A valine set in an acidic loop was the landmark of this site on plastocyanin from Halobacteria. The binder was a helical minibinder of 70 residues. All structures and changes in binding described here came from computational prediction, and none was observed in an experiment.

Target sequence: MTSNGSDCHHRDCSGQGPPPMQHRWTPNRVGRREALSILGASLVGSFTGCLSGPSFPDADVIAGADSQNVFEPAELTVQVGASVTWGFASAGHNVCCRPDDSDEADLPVDAEGFASYGPDESPEGSLVPRGNTYEHTFDVAGQYDYVCVPHESLGMTGTIHVE

Starting binder: YLELVREYEREIERVPNEMVRKFVKRVFRRRAYENYRIWKAAGFSDEVRRILERDMREVYRELLPIIRAQ

A model of the two together, with the target as the first chain:
Amino acid sequence: MTSNGSDCHHRDCSGQGPPPMQHRWTPNRVGRREALSILGASLVGSFTGCLSGPSFPDADVIAGADSQNVFEPAELTVQVGASVTWGFASAGHNVCCRPDDSDEADLPVDAEGFASYGPDESPEGSLVPRGNTYEHTFDVAGQYDYVCVPHESLGMTGTIHVE
Amino acid sequence: YLELVREYEREIERVPNEMVRKFVKRVFRRRAYENYRIWKAAGFSDEVRRILERDMREVYRELLPIIRAQ
Repeated sequence: MTSNGSDCHHRDCSGQGPPPMQHRWTPNRVGRREALSILGASLVGSFTGCLSGPSFPDADVIAGADSQNVFEPAELTVQVGASVTWGFASAGHNVCCRPDDSDEADLPVDAEGFASYGPDESPEGSLVPRGNTYEHTFDVAGQYDYVCVPHESLGMTGTIHVE
Repeated sequence: YLELVREYEREIERVPNEMVRKFVKRVFRRRAYENYRIWKAAGFSDEVRRILERDMREVYRELLPIIRAQ
């Protein structure tokens, strides 16, 4: 009666697929933050300003802020039915809440796994381009521990609490 | 099914050694997650539910020696 079939083929991650709108990687400038950035560091006047990166006024979580391997904030609480948007400030990152793809991923037993990449795509190689976003809607209450797959061993993890 | 899983999870939370608790919890929760997917694919059939509940009891029973080593 040893464990058997459980170690195979359960790649039934949700059919939500990649976020549909992030293909419109277009102007990442919005509102007051961009204006202050221009005044304070001028894109012309400072070459450290060339590192400011894209802006995500509607994102709830930033992946790779300041080219660091982090999700900011690392913990976020939302209500059942809410959507969370990740903005990708630097290259090399993804979002994974699929136990089949990461030992650090965890979620309510009755929730669907999710990822910024498709169910048949490589977890390590399927990254979200800088400037794009990923969005997921949480319909099952509980704690969701997710990772950036290529950087999980470096501690790039996050938690969503859905109440 | 979810009620049964929650009852076992409460037992696992009472395991005093943190490393043992985390390991047992991970193994148990992964099997519970996989079994839920099977049950869902079966249309939440009562017959499949009963089989999966038996499986979860077996999983917990197999974990007991590890729990008791503390």

That valine, Val109, lay in a target stretch running from Pro99 to Gly113, among several aspartates and glutamates. The binder met it mainly with its second helix. Each candidate was built on the template, meaning the best design so far, and compared with it.

The first candidate carried E62Q, at a glutamate in the binder's third helix with no steady target contact. The swap was predicted to be neutral and was not kept. Gln62 made no lasting contact either, which probably explains why the charge mattered little.

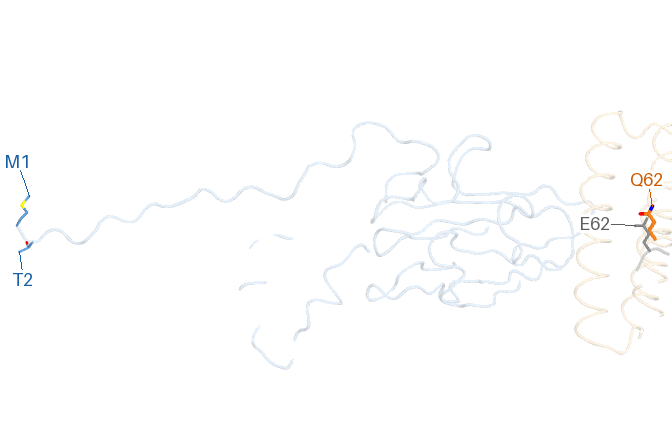
E62Q near target Met1 and Thr2, with the old side chain in gray, the new one in orange and target residues in blue. Dashes in these pictures mark polar contacts in a single prediction; the text goes by what most predictions agree on, which may be fewer bonds.

R26M and Y36Q came together in the second helix. Arg26 had hydrogen-bonded to the backbone of target Asp103, and Tyr36 had rested against target Val109 and Asp110. The modelled interaction got much weaker, and the binder could not be placed with confidence. Losing either the hydrogen bond or the ring's packing could have been responsible.

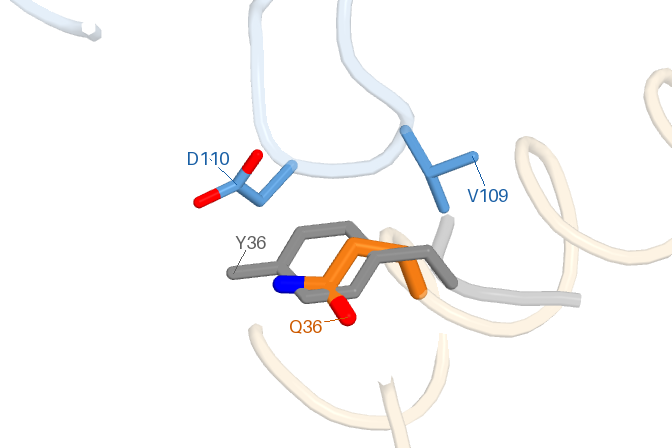
Y36Q beside target Val109 and Asp110.

Y33T and Y36T replaced both tyrosines of that helix. Tyr33 had lain against target Pro99, Leu107 and Val109 and hydrogen-bonded to the Gly113 backbone, while Tyr36 covered Val109 and Asp110. The predicted effect was strongly negative, with no reliable pose. Threonine was probably too short to span these surfaces, though the two swaps could not be separated.

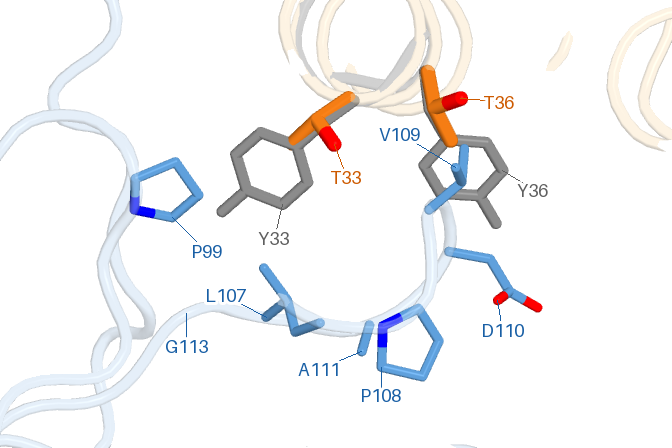
Y33T and Y36T overlaid on the template's pose, with target Pro99, Leu107, Val109 and Asp110.

Y33L alone put leucine in place of the ring that touched the target's Pro99, Leu107, Val109 and Gly113. The modelled interface deteriorated sharply and its geometry became uncertain. Leucine is hydrophobic, but it presumably lacked the reach and hydrogen-bonding group this position used.

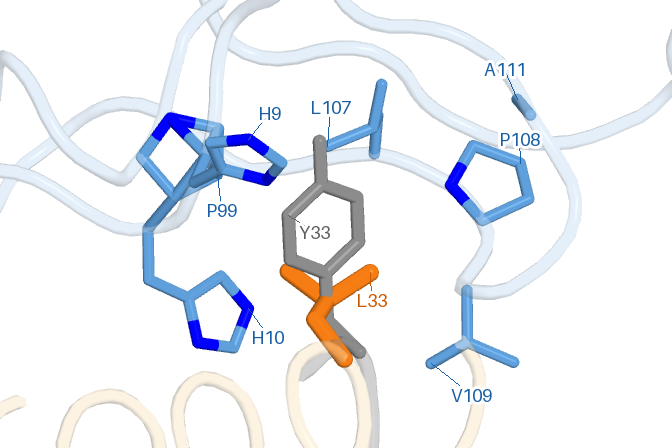
Y33L with target Pro99, Leu107 and Val109.

Y33F kept the ring and removed only the hydroxyl, the group able to bond to the target's Gly113 backbone. This was predicted to be highly deleterious, leaving no trustworthy pose. The comparison suggested that position 33 needed a hydrogen-bond donor as well as bulk.

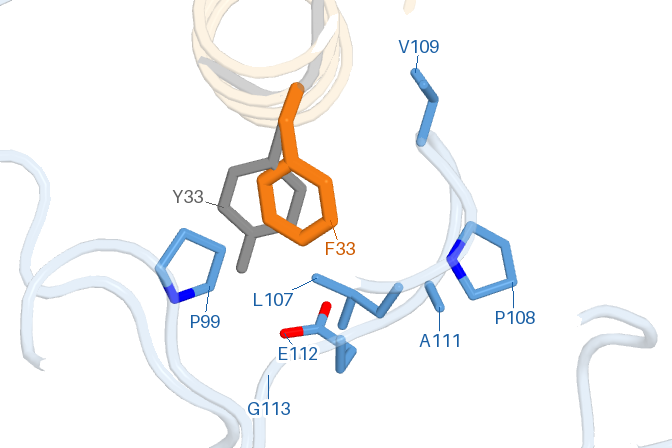
Y33F superposed on the template's pose, near target Pro99, Val109 and Gly113.

At the binder's N-terminus, Y1I was paired with L2W. Tyr1 had only grazed target Val109, whereas Leu2 sat against Val109 and Asp110. The modelled interaction weakened greatly, and no dependable placement emerged. Tryptophan may have been too large for the leucine's space, but the other swap could have contributed.

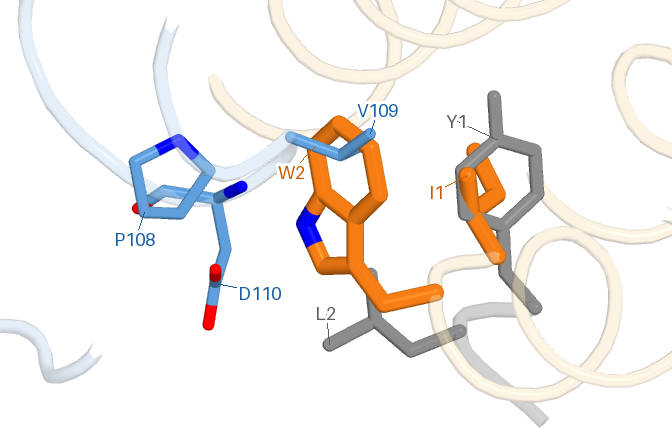
Y1I and L2W laid onto the template's pose, beside target Pro108, Val109 and Asp110.

K40I exchanged a lysine in the second helix that formed a salt bridge with target Glu112. The predicted effect was negative, and the binder's position was left in doubt. Isoleucine cannot pair with a carboxylate, so the missing bridge was the likely cause.

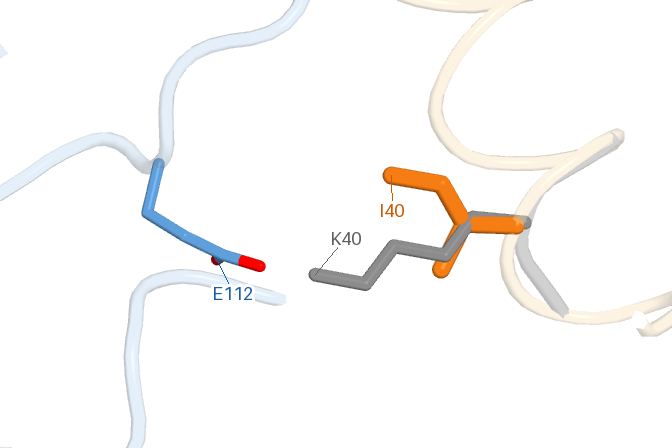
K40I overlaid on the template's pose, with target Glu112.

R29D reversed the charge of an arginine that bridged to target Asp106 and hydrogen-bonded to the Leu107 backbone. The modelled interface deteriorated severely, with no convincing pose. An aspartate here would be expected to repel Asp106 and could not donate to a backbone carbonyl.

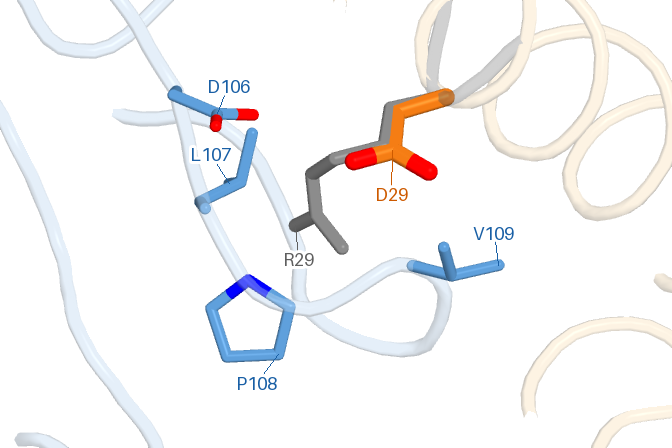
R29D superposed on the template's pose, with target Asp106 and Leu107.

The next candidate combined R30N and I38V. Arg30 had leaned on target Pro99, formed a salt bridge with Asp103 and bonded to the backbones of Asp103 and Ala105; Ile38 had no regular contact. The modelled interaction got weaker. Neither new residue held on to the target, making the loss of Arg30's network the likelier explanation, although it was not tested alone.

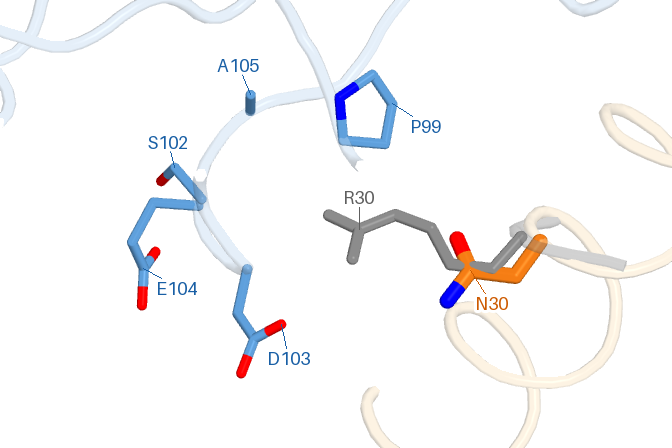
R30N with target Pro99, Asp103 and Ala105.

E34Q neutralized a binder glutamate that sat close to the like charge of target Asp100. The swap was predicted to be deleterious. Gln34 made no steady contact, and since removing a repulsion would ordinarily help, the contacts did not explain the result.

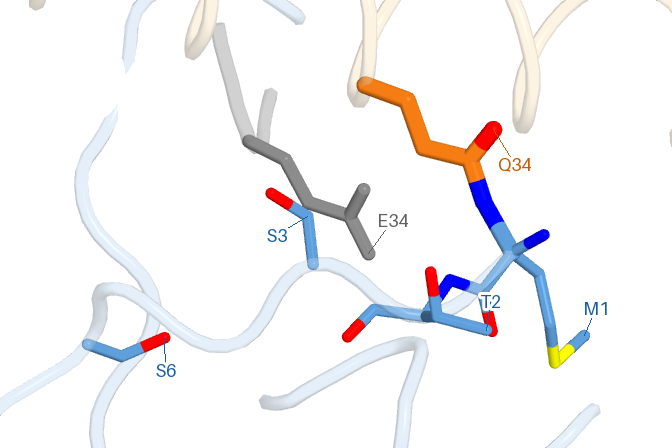
E34Q near target Met1, Thr2, Ser3 and Ser6.

L2F and E58Q followed, changing the leucine that lay against target Val109 and Asp110 and a third-helix glutamate with no stable contact. The predicted effect was strongly negative, and the pose was unreliable. Both aromatic replacements of Leu2 had now fared badly, hinting at a poor fit for rings, though each came with a second swap.

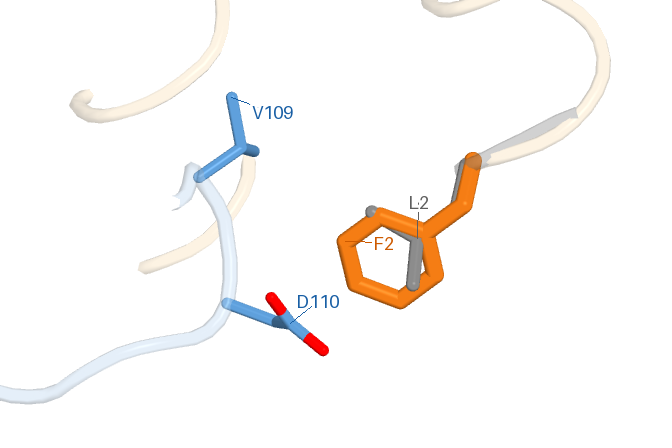
L2F laid onto the template's pose, beside target Val109 and Asp110.

E34K placed a positive charge where the binder's glutamate had faced target Asp100. The modelled interface improved, and this candidate became the template. Lys34 only brushed Asp100 in this structure. Given the glutamine result, the gain probably came from attraction to the acidic surface more than from removing the glutamate.

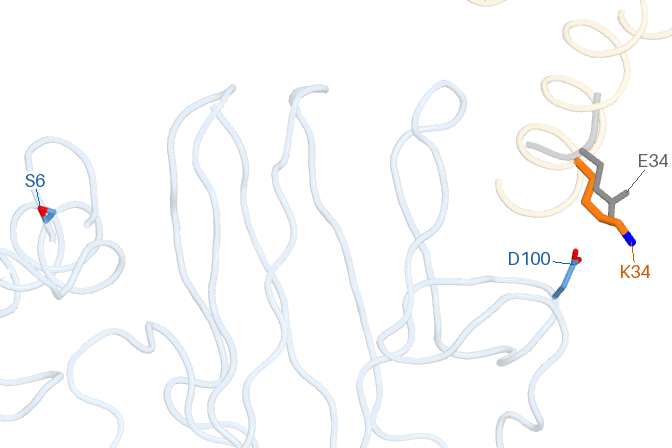
E34K with target Ser6 and Asp100.

M19R and Y33W were then added together. Met19 had no steady contact, while Tyr33 had covered target Pro99, Leu107 and Val109 and bonded to the Gly113 backbone. The modelled interaction got stronger, and both swaps passed into the template. Trp33 kept that packing and hydrogen-bonded to the Ala111 backbone instead; Arg19 made no lasting contact. The indole's broad face and NH donor offered a plausible reason, but the added charge of Arg19 could also have helped.

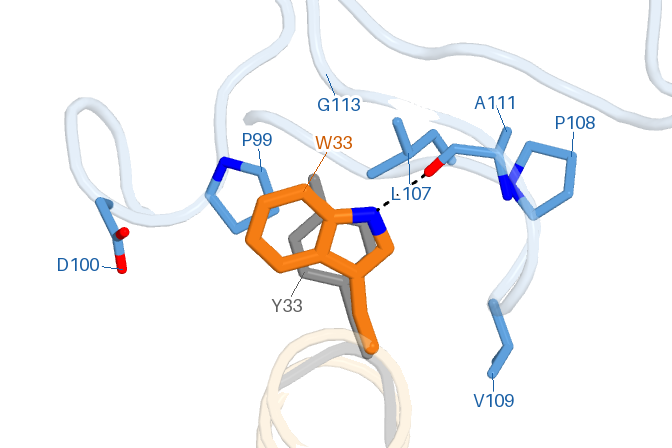
Y33W with target Pro99, Leu107, Val109 and Ala111.

W33R and L64E replaced that tryptophan, with its packing and its bond to target Ala111, and a third-helix leucine that did not engage the target. The pair was predicted to be deleterious. Arg33 bridged to Asp106 and touched Leu107, bonding to its backbone, but no longer covered Pro99 or Val109. Glu64 made no steady contact, and the bridges from binder Lys34 to Asp100 and Lys40 to Glu112 disappeared. These losses may have outweighed the new bonds, though neither swap could be singled out.

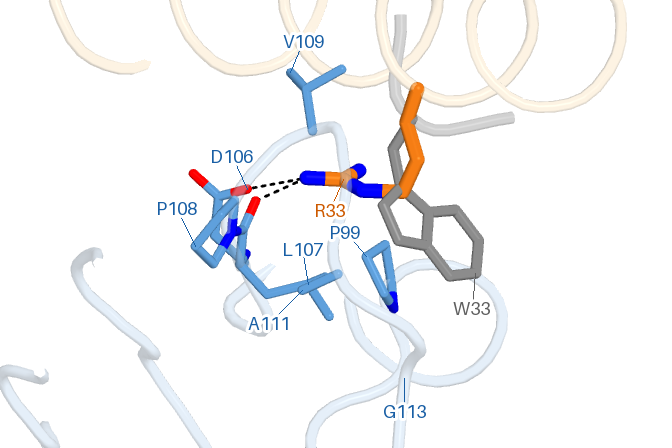
W33R with target Pro99, Asp106, Leu107 and Val109.

W33R was also combined with R29K. Arg29 had held target Asp106 and the Leu107 backbone, and Trp33 had spanned Pro99, Leu107 and Val109 while bonding to Ala111. The predicted effect was about nil, so the template stayed. Both new residues bonded to Asp106 and the Leu107 backbone, and Arg33 packed against Pro99 and Val109. Binder Lys25 gained a bridge to Asp106, Arg26 traded its Asp103 backbone bond for a salt bridge, and Arg30 let go of Pro99. The gains and losses apparently balanced.

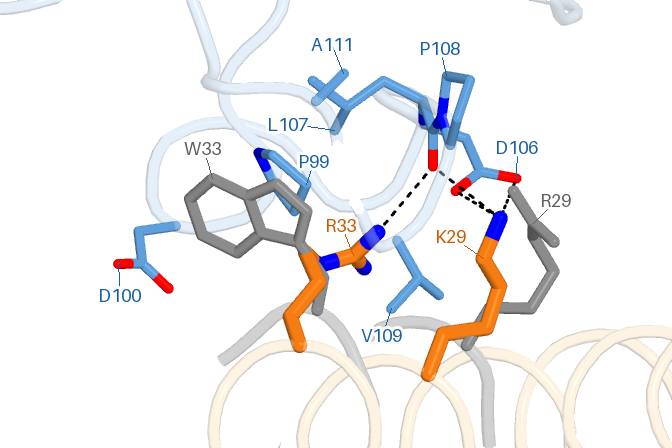
R29K and W33R with target Pro99, Asp106, Leu107 and Val109.

R29K by itself changed the arginine paired with target Asp106 and the Leu107 backbone, leaving Trp33 in place. The modelled interaction got weaker. Lys29 retained both bonds and rested against Asp106 and Val109, so the contacts gave no clear cause. Arginine's multiple donors may have suited this spot, with Arg33 supplying them in the previous candidate.

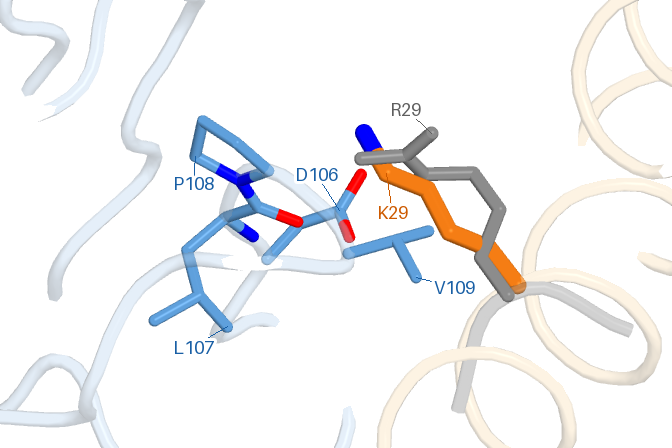
R29K beside target Asp106, Leu107 and Val109.

R26K was paired with R29M. In this template, Arg26 lay against target Asp103, bonded to its backbone and bridged to Glu104, while Arg29 held Asp106 and Leu107. The modelled interface deteriorated. Lys26 kept the Asp103 contacts but lost Glu104, and Met29 merely skimmed Val109. The loss of either salt bridge could have accounted for it.

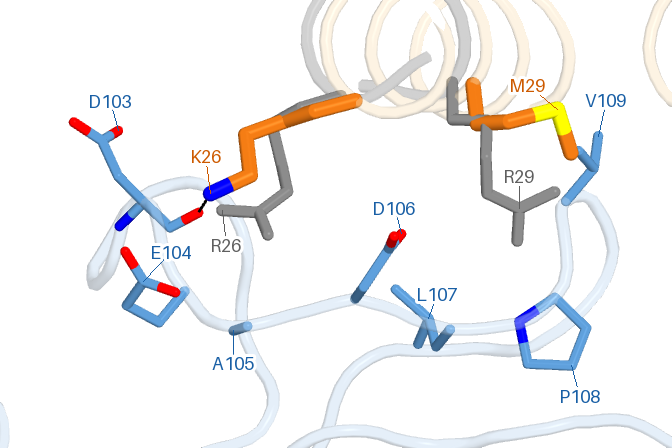
R26K and R29M with target Asp103, Glu104, Asp106 and Val109.

The best design overall carried M19R, Y33W and E34K. Its modelled interaction was much stronger than that of the starting binder, and its interface was predicted with confidence.

Final binder: YLELVREYEREIERVPNERVRKFVKRVFRRRAWKNYRIWKAAGFSDEVRRILERDMREVYRELLPIIRAQ

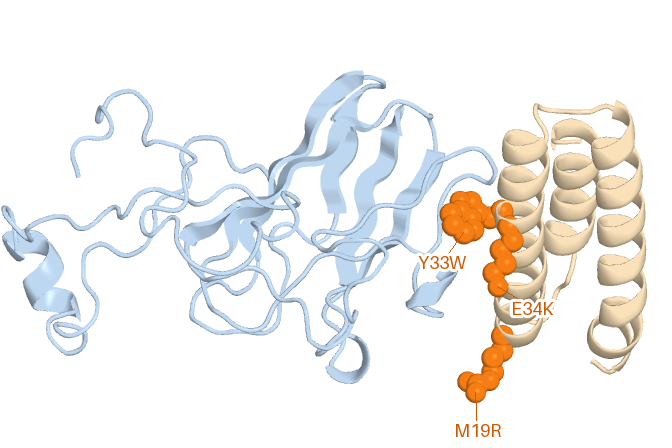
The final complex, with the target in pale blue, the binder in pale orange and the side chains that differ from the start as orange spheres.

The predictions favored a binder that covered the target's Pro99, Leu107 and Val109 with a long side chain at position 33 able to donate a hydrogen bond to the loop backbone. Tryptophan did this in the best design, tyrosine served at the start, and arginine held level only alongside Lys29. Binder Leu2, Ala32 and Tyr36 completed the packing around Val109.

Around that patch, the predictions favored positive residues facing the target's acids: Arg26 at Glu104, Arg29 at Asp106, Arg30 at Asp103, Lys34 at Asp100 and Lys40 at Glu112. They argued against short or purely hydrophobic residues at 33, an acid at 29, glutamine at 34 and isoleucine at 40. Less firmly, since the evidence came from paired swaps, they also disfavored aromatic rings at 2, smaller polar residues at 36 and uncharged ones at 26 or 30.